The starting design is a 119-residue nanobody that sits against the eukaryotic 13 kDa ribonucleoprotein-associated protein, using all three CDR loops and part of its framework.

Starting design: QVQLQESGGGLVQAGGSLRLSCAASGYTFGITIMGWYRQAPGKEREFVAAITTDGYPLYADSVKGRFTISRDNAKNTVYLQMNSLKPEDTAVYYCAAFDLSGLDIESYWGQGTQVTVSS

Target: MSAPNPKAFPLADANLTNQILDLVQQAGQYKQLKKGANEATKTLNRGIAEFIVLTADTEPIEILLHLPLLCEDKNVPYVFVPSKTALGRACDVTRPVIACSVTTNEARELQSQIETIKRKIETLLI

Co-folded model of the target and the binder:
Amino acid sequence: MSAPNPKAFPLADANLTNQILDLVQQAGQYKQLKKGANEATKTLNRGIAEFIVLTADTEPIEILLHLPLLCEDKNVPYVFVPSKTALGRACDVTRPVIACSVTTNEARELQSQIETIKRKIETLLI
Amino acid sequence: QVQLQESGGGLVQAGGSLRLSCAASGYTFGITIMGWYRQAPGKEREFVAAITTDGYPLYADSVKGRFTISRDNAKNTVYLQMNSLKPEDTAVYYCAAFDLSGLDIESYWGQGTQVTVSS
Repeated sequence: MSAPNPKAFPLADANLTNQILDLVQQAGQYKQLKKGANEATKTLNRGIAEFIVLTADTEPIEILLHLPLLCEDKNVPYVFVPSKTALGRACDVTRPVIACSVTTNEARELQSQIETIKRKIETLLI
Repeated sequence: QVQLQESGGGLVQAGGSLRLSCAASGYTFGITIMGWYRQAPGKEREFVAAITTDGYPLYADSVKGRFTISRDNAKNTVYLQMNSLKPEDTAVYYCAAFDLSGLDIESYWGQGTQVTVSS
């Protein structure tokens, strides 16, 4: 097992990963989730992304790296989790998912959890 | 199925320039990123440059400022202008295309073109 890819920065630890994946699953139930790298990019360009989740085991990792740069341009938090298979299950699909976007919702039912995760991600990006 | 055809490799003296081209054909609807990797003998394949359909470029630190990637979306063709070439740029350069329209990645690779930079 090779070391984590240093380009996958910031990488959530196991505890934060579990919290992120749980929130992703809930976001899907509230229709606040877009799955896939293209869909995530669209949410950033449309200004509806709350935060972006990327996967560290995507090969080659460089194909995801325009997303961190776009997130930085848009001032949107982003974080890597270790496994695209695990992200896929959190997204309620049977296939791996390399990236996803948790989006805004007028109902704001998840807003407290979203803000908590955003703060945690922001501490990693320092 | 996507096929990639590279051209433009060759032998050049240090300080010189080359322009690589890569045309994609077949089912290219979902191709979102195209770019270049390179592999020198005895070394791992390494990232050189990539560009999105929107024209957003990414470069490896080792080539930034010397190489320029560009794209003609109408032709599904990507170009790599390599200036100020150094002997350490000697490698087989592989065109790559990535379909990110789905949930996971689908990747396609060319056969490679040799670039040799003599001192």

Residues are numbered sequentially along each chain, not by an antibody scheme. The binder's Ile33, Phe98, Leu100 and Ile105 gather around target Ile63, while framework Tyr37 and Phe47 meet target Glu62. None of these binders was made or assayed; all structures and binding effects are predictions. Each variant is built from and compared with the best design so far, called the reference.

Q: Asp104 in CDR3 forms a salt bridge with target Lys84. What does Asp104Tyr do?

A: It is predicted to weaken binding. Tyrosine lies against target Arg95 instead, and binder Leu103 loses its backbone hydrogen bond to target Ile98. The charge pair probably helps seat the loop.

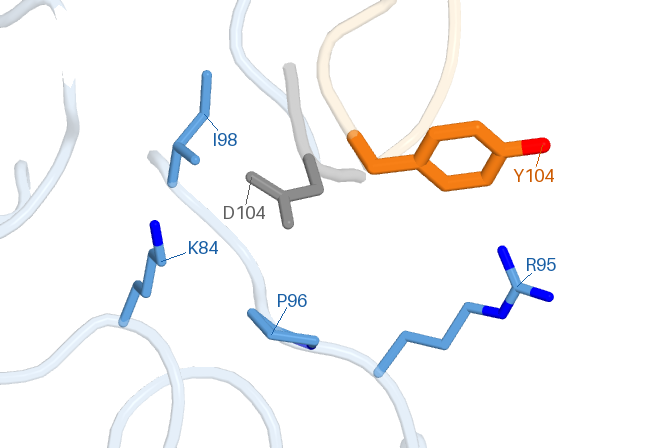
Asp104Tyr, with the old side chain gray, the new one orange, and target Lys84, Arg95 and Ile98 blue. The close-ups each come from a single predicted structure, whose polar contacts are dashed; only those that persist from model to model count as bonds in the text.

Q: What about Asp104Arg, at the same salt bridge?

A: This edit is predicted to destabilize the complex severely, and no reliable placement emerges. A positive charge is likely unwelcome near target Lys84 and Arg95.

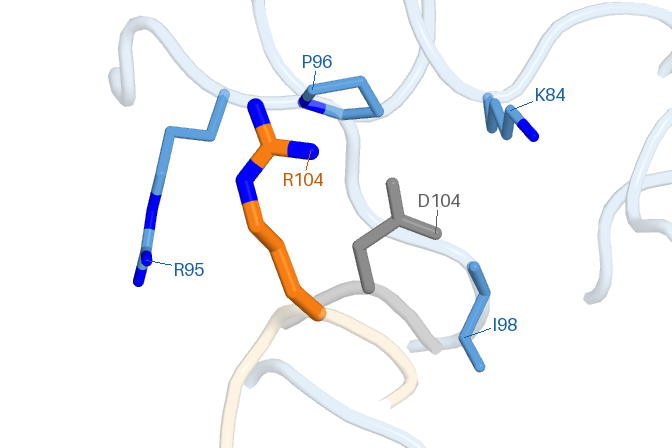
Asp104Arg beside target Lys84 and Arg95.

Q: Leu58 in CDR2 contacts target Leu65 and His66, and Phe98 in CDR3 covers target Pro60 and Ile63. How does Leu58Phe/Phe98Lys fare?

A: Binding is predicted to weaken greatly, with the docking left uncertain. Burying lysine on a nonpolar patch is a plausible cause, though the bulkier residue at 58 may contribute.

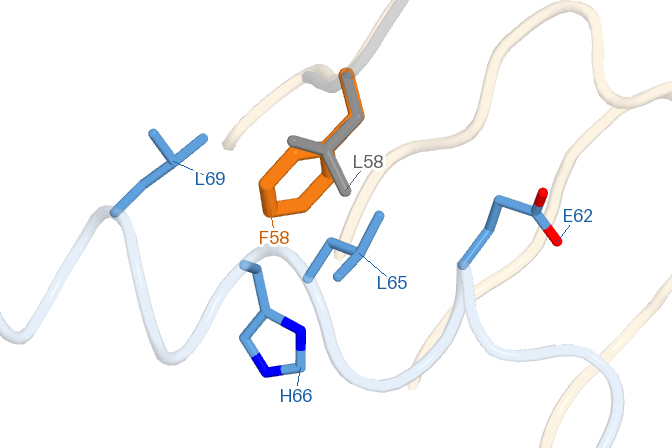
Leu58Phe, overlaid on the reference pose, with target Glu62, Leu65, His66 and Leu69.

Q: Binder Tyr56 rests on target His66 and Leu69, Leu100 meets target Ala37 and Ile63, and Gly102 grazes target Gly36 and Ala37. What follows from Tyr56Ser/Leu100Val/Gly102Ala?

A: Together they are predicted to destabilize the complex sharply. The model finds no dependable arrangement. Shortening two contacting side chains may remove too much surface, but no single edit can be blamed.

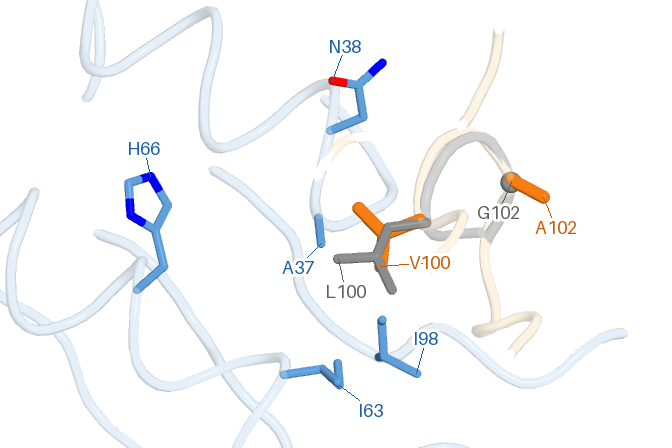
Leu100Val/Gly102Ala near target Ala37, Asn38 and Ile63.

Q: Leu103 in CDR3 nestles against target Lys35, Val93 and Val97. What if Phe98Met/Leu103Val/Asp104Trp changes it along with the ring over target Pro60 and the salt bridge?

A: The combination is predicted to weaken binding greatly, and the binder's position becomes unclear. Losing the charge pair while reshaping two hydrophobic contacts probably leaves CDR3 poorly anchored.

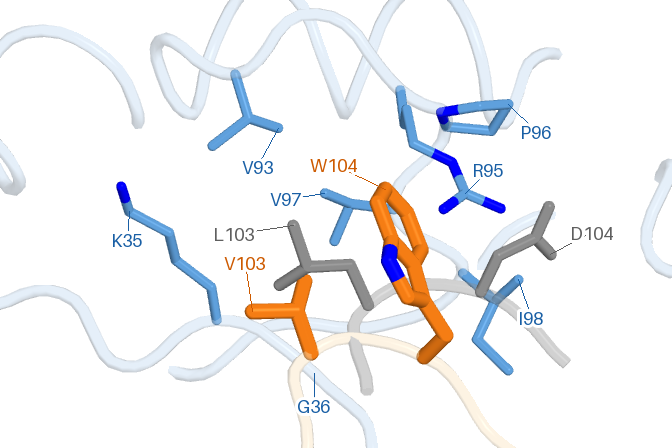
Leu103Val/Asp104Trp with target Lys35, Val93, Arg95 and Val97.

Q: Ile105 in CDR3 touches target Ile63. How does Gly102Ser/Asp104Ser/Ile105Ala, which also replaces the glycine and the bridging aspartate, compare?

A: It is predicted to destabilize the complex. The binder shifts, and its Tyr37 trades a hydrogen bond to the side chain of target Glu62 for one to the backbone. Ala105 still reaches target Ile63. The missing salt bridge is a likely contributor.

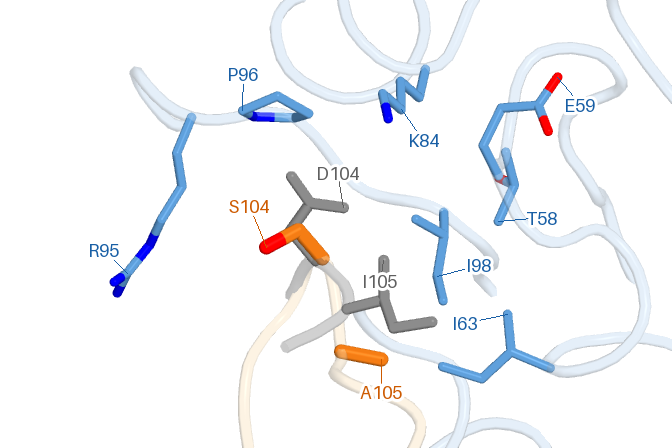
Asp104Ser/Ile105Ala with target Ile63, Lys84, Pro96 and Ile98.

Q: What happens when Leu100Asn alone replaces the leucine against target Ala37 and Ile63?

A: Binding is predicted to weaken. Asparagine contacts target Ala37 and Asn38 but leaves Ile63, and binder Tyr37 loses its hydrogen bond to target Glu62. A polar amide seems a poor substitute in this hydrophobic cluster.

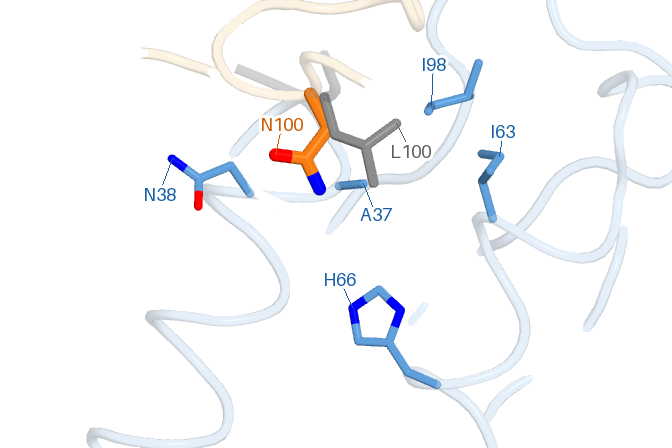
Leu100Asn among target Ala37, Asn38 and Ile63.

Q: Tyr56Ile/Ile105Trp removes a ring beside target His66 and Leu69 and adds one beside target Ile63. What is the net effect?

A: The pair is predicted to strengthen binding, and this variant becomes the reference. Ile56 keeps only target His66, while Trp105 spreads across target Glu59, Pro60, Ile63 and Ile98. Either edit could be responsible, since a broader contact need not be a more favorable one.

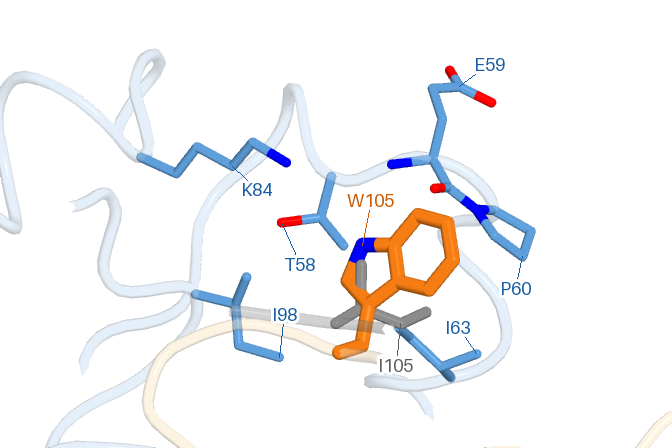
Ile105Trp with target Glu59, Pro60, Ile63 and Ile98.

Q: Thr32 in CDR1 now hydrogen-bonds to target Asn38, and Asp104 still pairs with target Lys84. What comes of Thr32Leu/Asp104Gly?

A: These edits are predicted to destabilize the complex severely, leaving no trustworthy binding geometry. Neither new side chain can supply the old polar interaction, and glycine may also loosen CDR3.

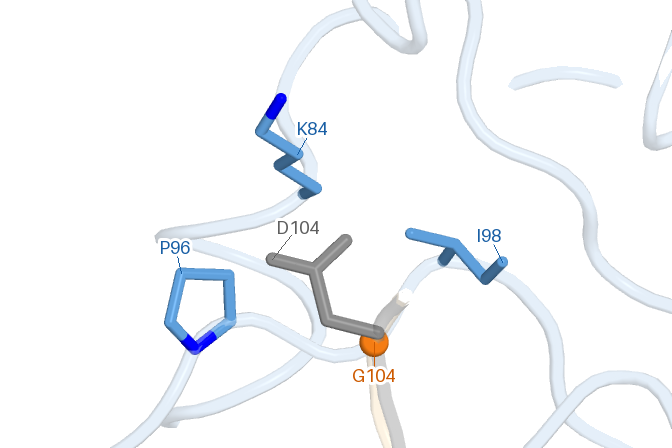
Asp104Gly near target Lys84, Pro96 and Ile98.

Q: Binder Phe29 has no consistent target contact, while Gly30 and Pro57 only brush target Asn38 and Leu69, respectively. What does Phe29Asp/Gly30Ser/Pro57Thr do?

A: It is predicted to stabilize the complex, and all three edits join the reference. Asp29 and Ser30 make no lasting contact, and Thr57 just skims target Leu69. The contacts do not explain the gain; an effect on loop shape is possible.

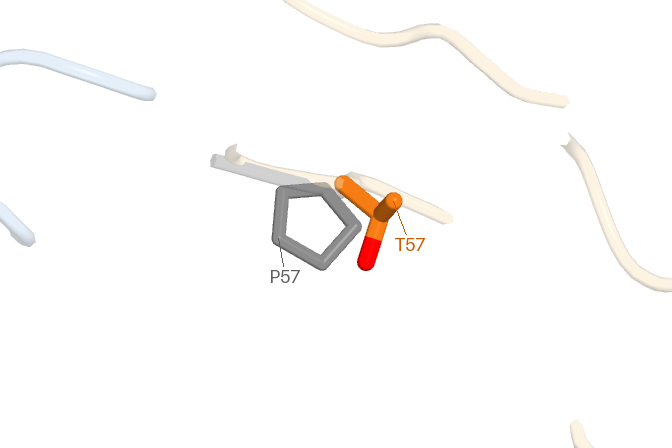
Pro57Thr, with no target residue near enough to draw.

Q: Gly102 lies lightly against target Gly36 and Ala37. How does Gly102Lys fare?

A: Lysine is predicted to weaken binding. It only grazes target Gly36, and the backbone hydrogen bond that binder Leu100 makes to target Asn38 in the reference disappears. Glycine may allow a turn that positions this bond.

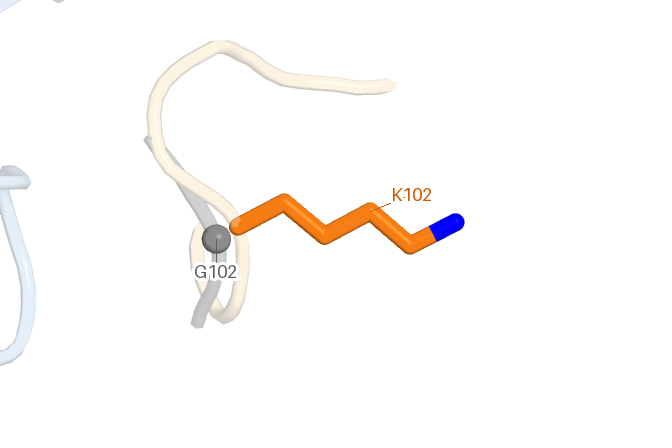
Gly102Lys, with no target residue within drawing range.

Q: Leu100 combines that backbone bond with contacts to target Ala37 and Ile63. What about Leu100Gln?

A: Binding is predicted to weaken greatly. Glutamine keeps target Ala37 and hydrogen-bonds to the backbone of target Ile63, but binder Thr32 loses its bond to target Asn38. The new polar link apparently cannot repay the lost hydrophobic packing.

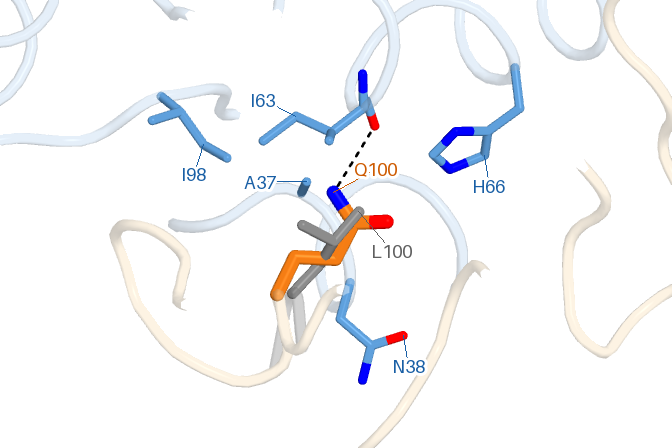
Leu100Gln among target Ala37, Asn38 and Ile63.

Q: Ile33 in CDR1 sits against target Ile63 and His66. What does Ile33Tyr bring?

A: It is predicted to destabilize the complex. Tyrosine retains target Ile63 and adds contact with target Glu62, including a hydrogen bond to its backbone, but gives up His66. The compact isoleucine probably fits this space better.

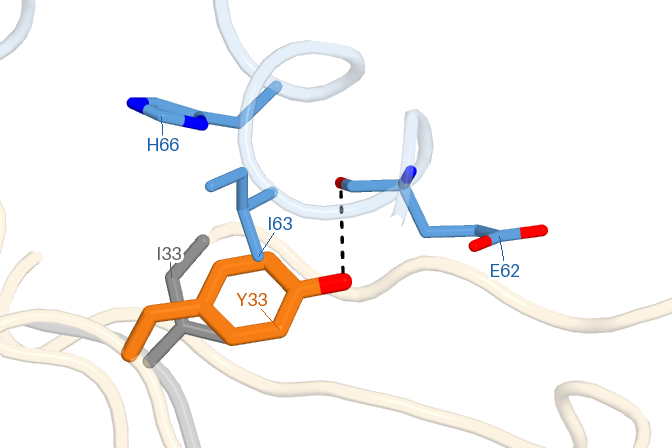
Ile33Tyr with target Glu62, Ile63 and His66.

Q: Leu100Thr/Asp104Leu alters the partners of target Ile63 and Lys84 together. What is the result?

A: The pair is predicted to weaken binding sharply. Thr100 preserves the backbone bond to target Asn38 but loses the side-chain packing, and Leu104 meets target Pro96 with no salt bridge. New CDR2 contacts, including a hydrogen bond from Asp54 to target Asn45, appear insufficient to compensate.

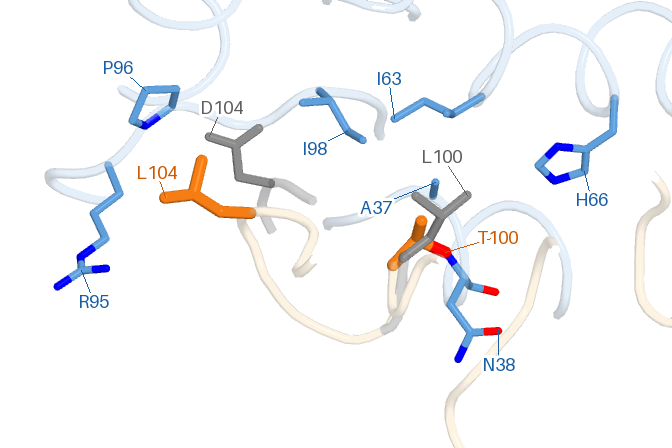
Leu100Thr/Asp104Leu with target Ala37, Asn38, Ile63 and Pro96.

Q: Binder Ile56 touches target His66, Gly102 skims target Gly36 and Ala37, and Trp105 covers the patch around target Pro60. How does Ile56Arg/Gly102Phe/Trp105Gln compare?

A: The trio is predicted to destabilize the complex greatly, even though Arg56 forms a salt bridge with target Asp73 and Gln105 hydrogen-bonds to the backbone of target Glu59. Phe102 makes little contact. Replacing the glycine may again be costly, but the edits cannot be separated.

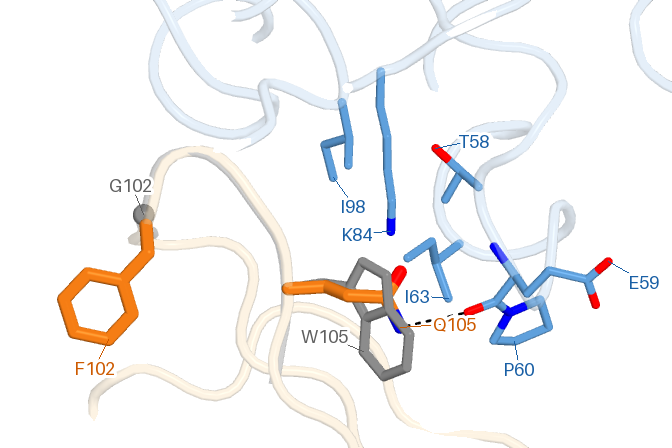
Gly102Phe/Trp105Gln with target Glu59, Pro60 and Ile63.

Q: Binder Leu58 leans on target Leu65. What happens with Leu58Lys?

A: This edit is predicted to weaken binding severely. Lysine still reaches target Leu65, but binder Tyr37 loses its hydrogen bond to target Glu62. A charge here probably suits the nonpolar surface poorly and may disturb the nearby bond.

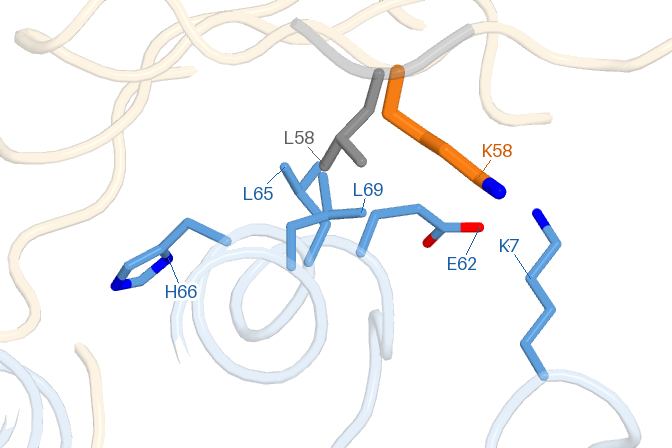
Leu58Lys near target Lys7, Glu62 and Leu65.

Q: Trp105 spans target Glu59, Pro60, Ile63 and Ile98. What does Trp105Ala do?

A: It is predicted to strengthen binding and is carried into the reference. Alanine only brushes target Ile63 and Ile98, while binder Asp104 regains close packing against target Lys84. The tryptophan may have crowded that neighboring pair, and its broad contact seems dispensable.

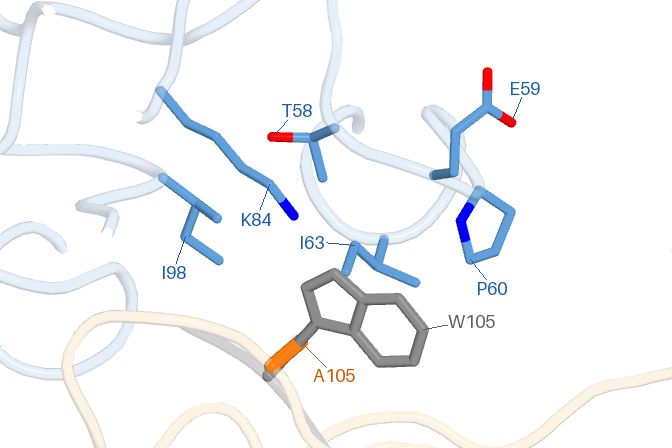
Trp105Ala with target Pro60, Ile63, Lys84 and Ile98.

The best design overall carries Phe29Asp/Gly30Ser/Tyr56Ile/Pro57Thr/Ile105Ala, a set predicted to strengthen binding greatly over the start, with a confidently modelled interface.

Final design: QVQLQESGGGLVQAGGSLRLSCAASGYTDSITIMGWYRQAPGKEREFVAAITTDGITLYADSVKGRFTISRDNAKNTVYLQMNSLKPEDTAVYYCAAFDLSGLDAESYWGQGTQVTVSS

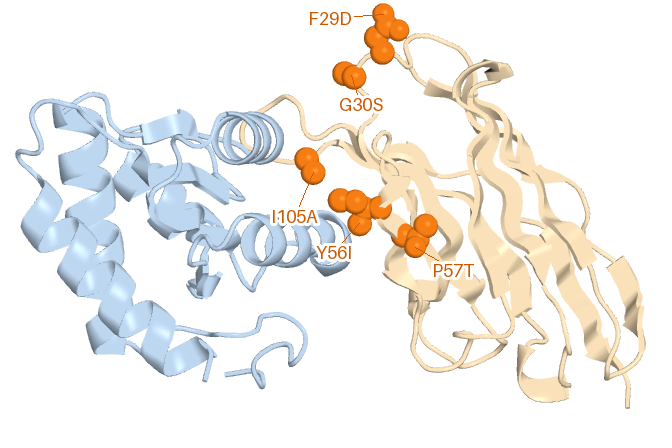
The final complex, with the target pale blue, the binder pale orange, and side chains that differ from the start as orange spheres.

For this target, the predictions favor a hydrophobic cluster of binder Ile33, Phe98 and Leu100 around target Ile63, nonpolar Leu58 against target Leu65, and acidic Asp104 facing target Lys84. They favor a CDR3 that keeps Gly102 and makes backbone hydrogen bonds from Leu100 and Leu103 to target Asn38 and Ile98. Binder Thr32 and Tyr37 add hydrogen bonds to target Asn38 and Glu62, though neither is probed alone. Alanine is preferred to tryptophan at binder position 105, while Asp29, Ser30, Ile56 and Thr57 are supported only in combinations. The binder changes to avoid are polar residues at 100, lysine at 58 or 102, tyrosine at 33, and loss of the aspartate at 104.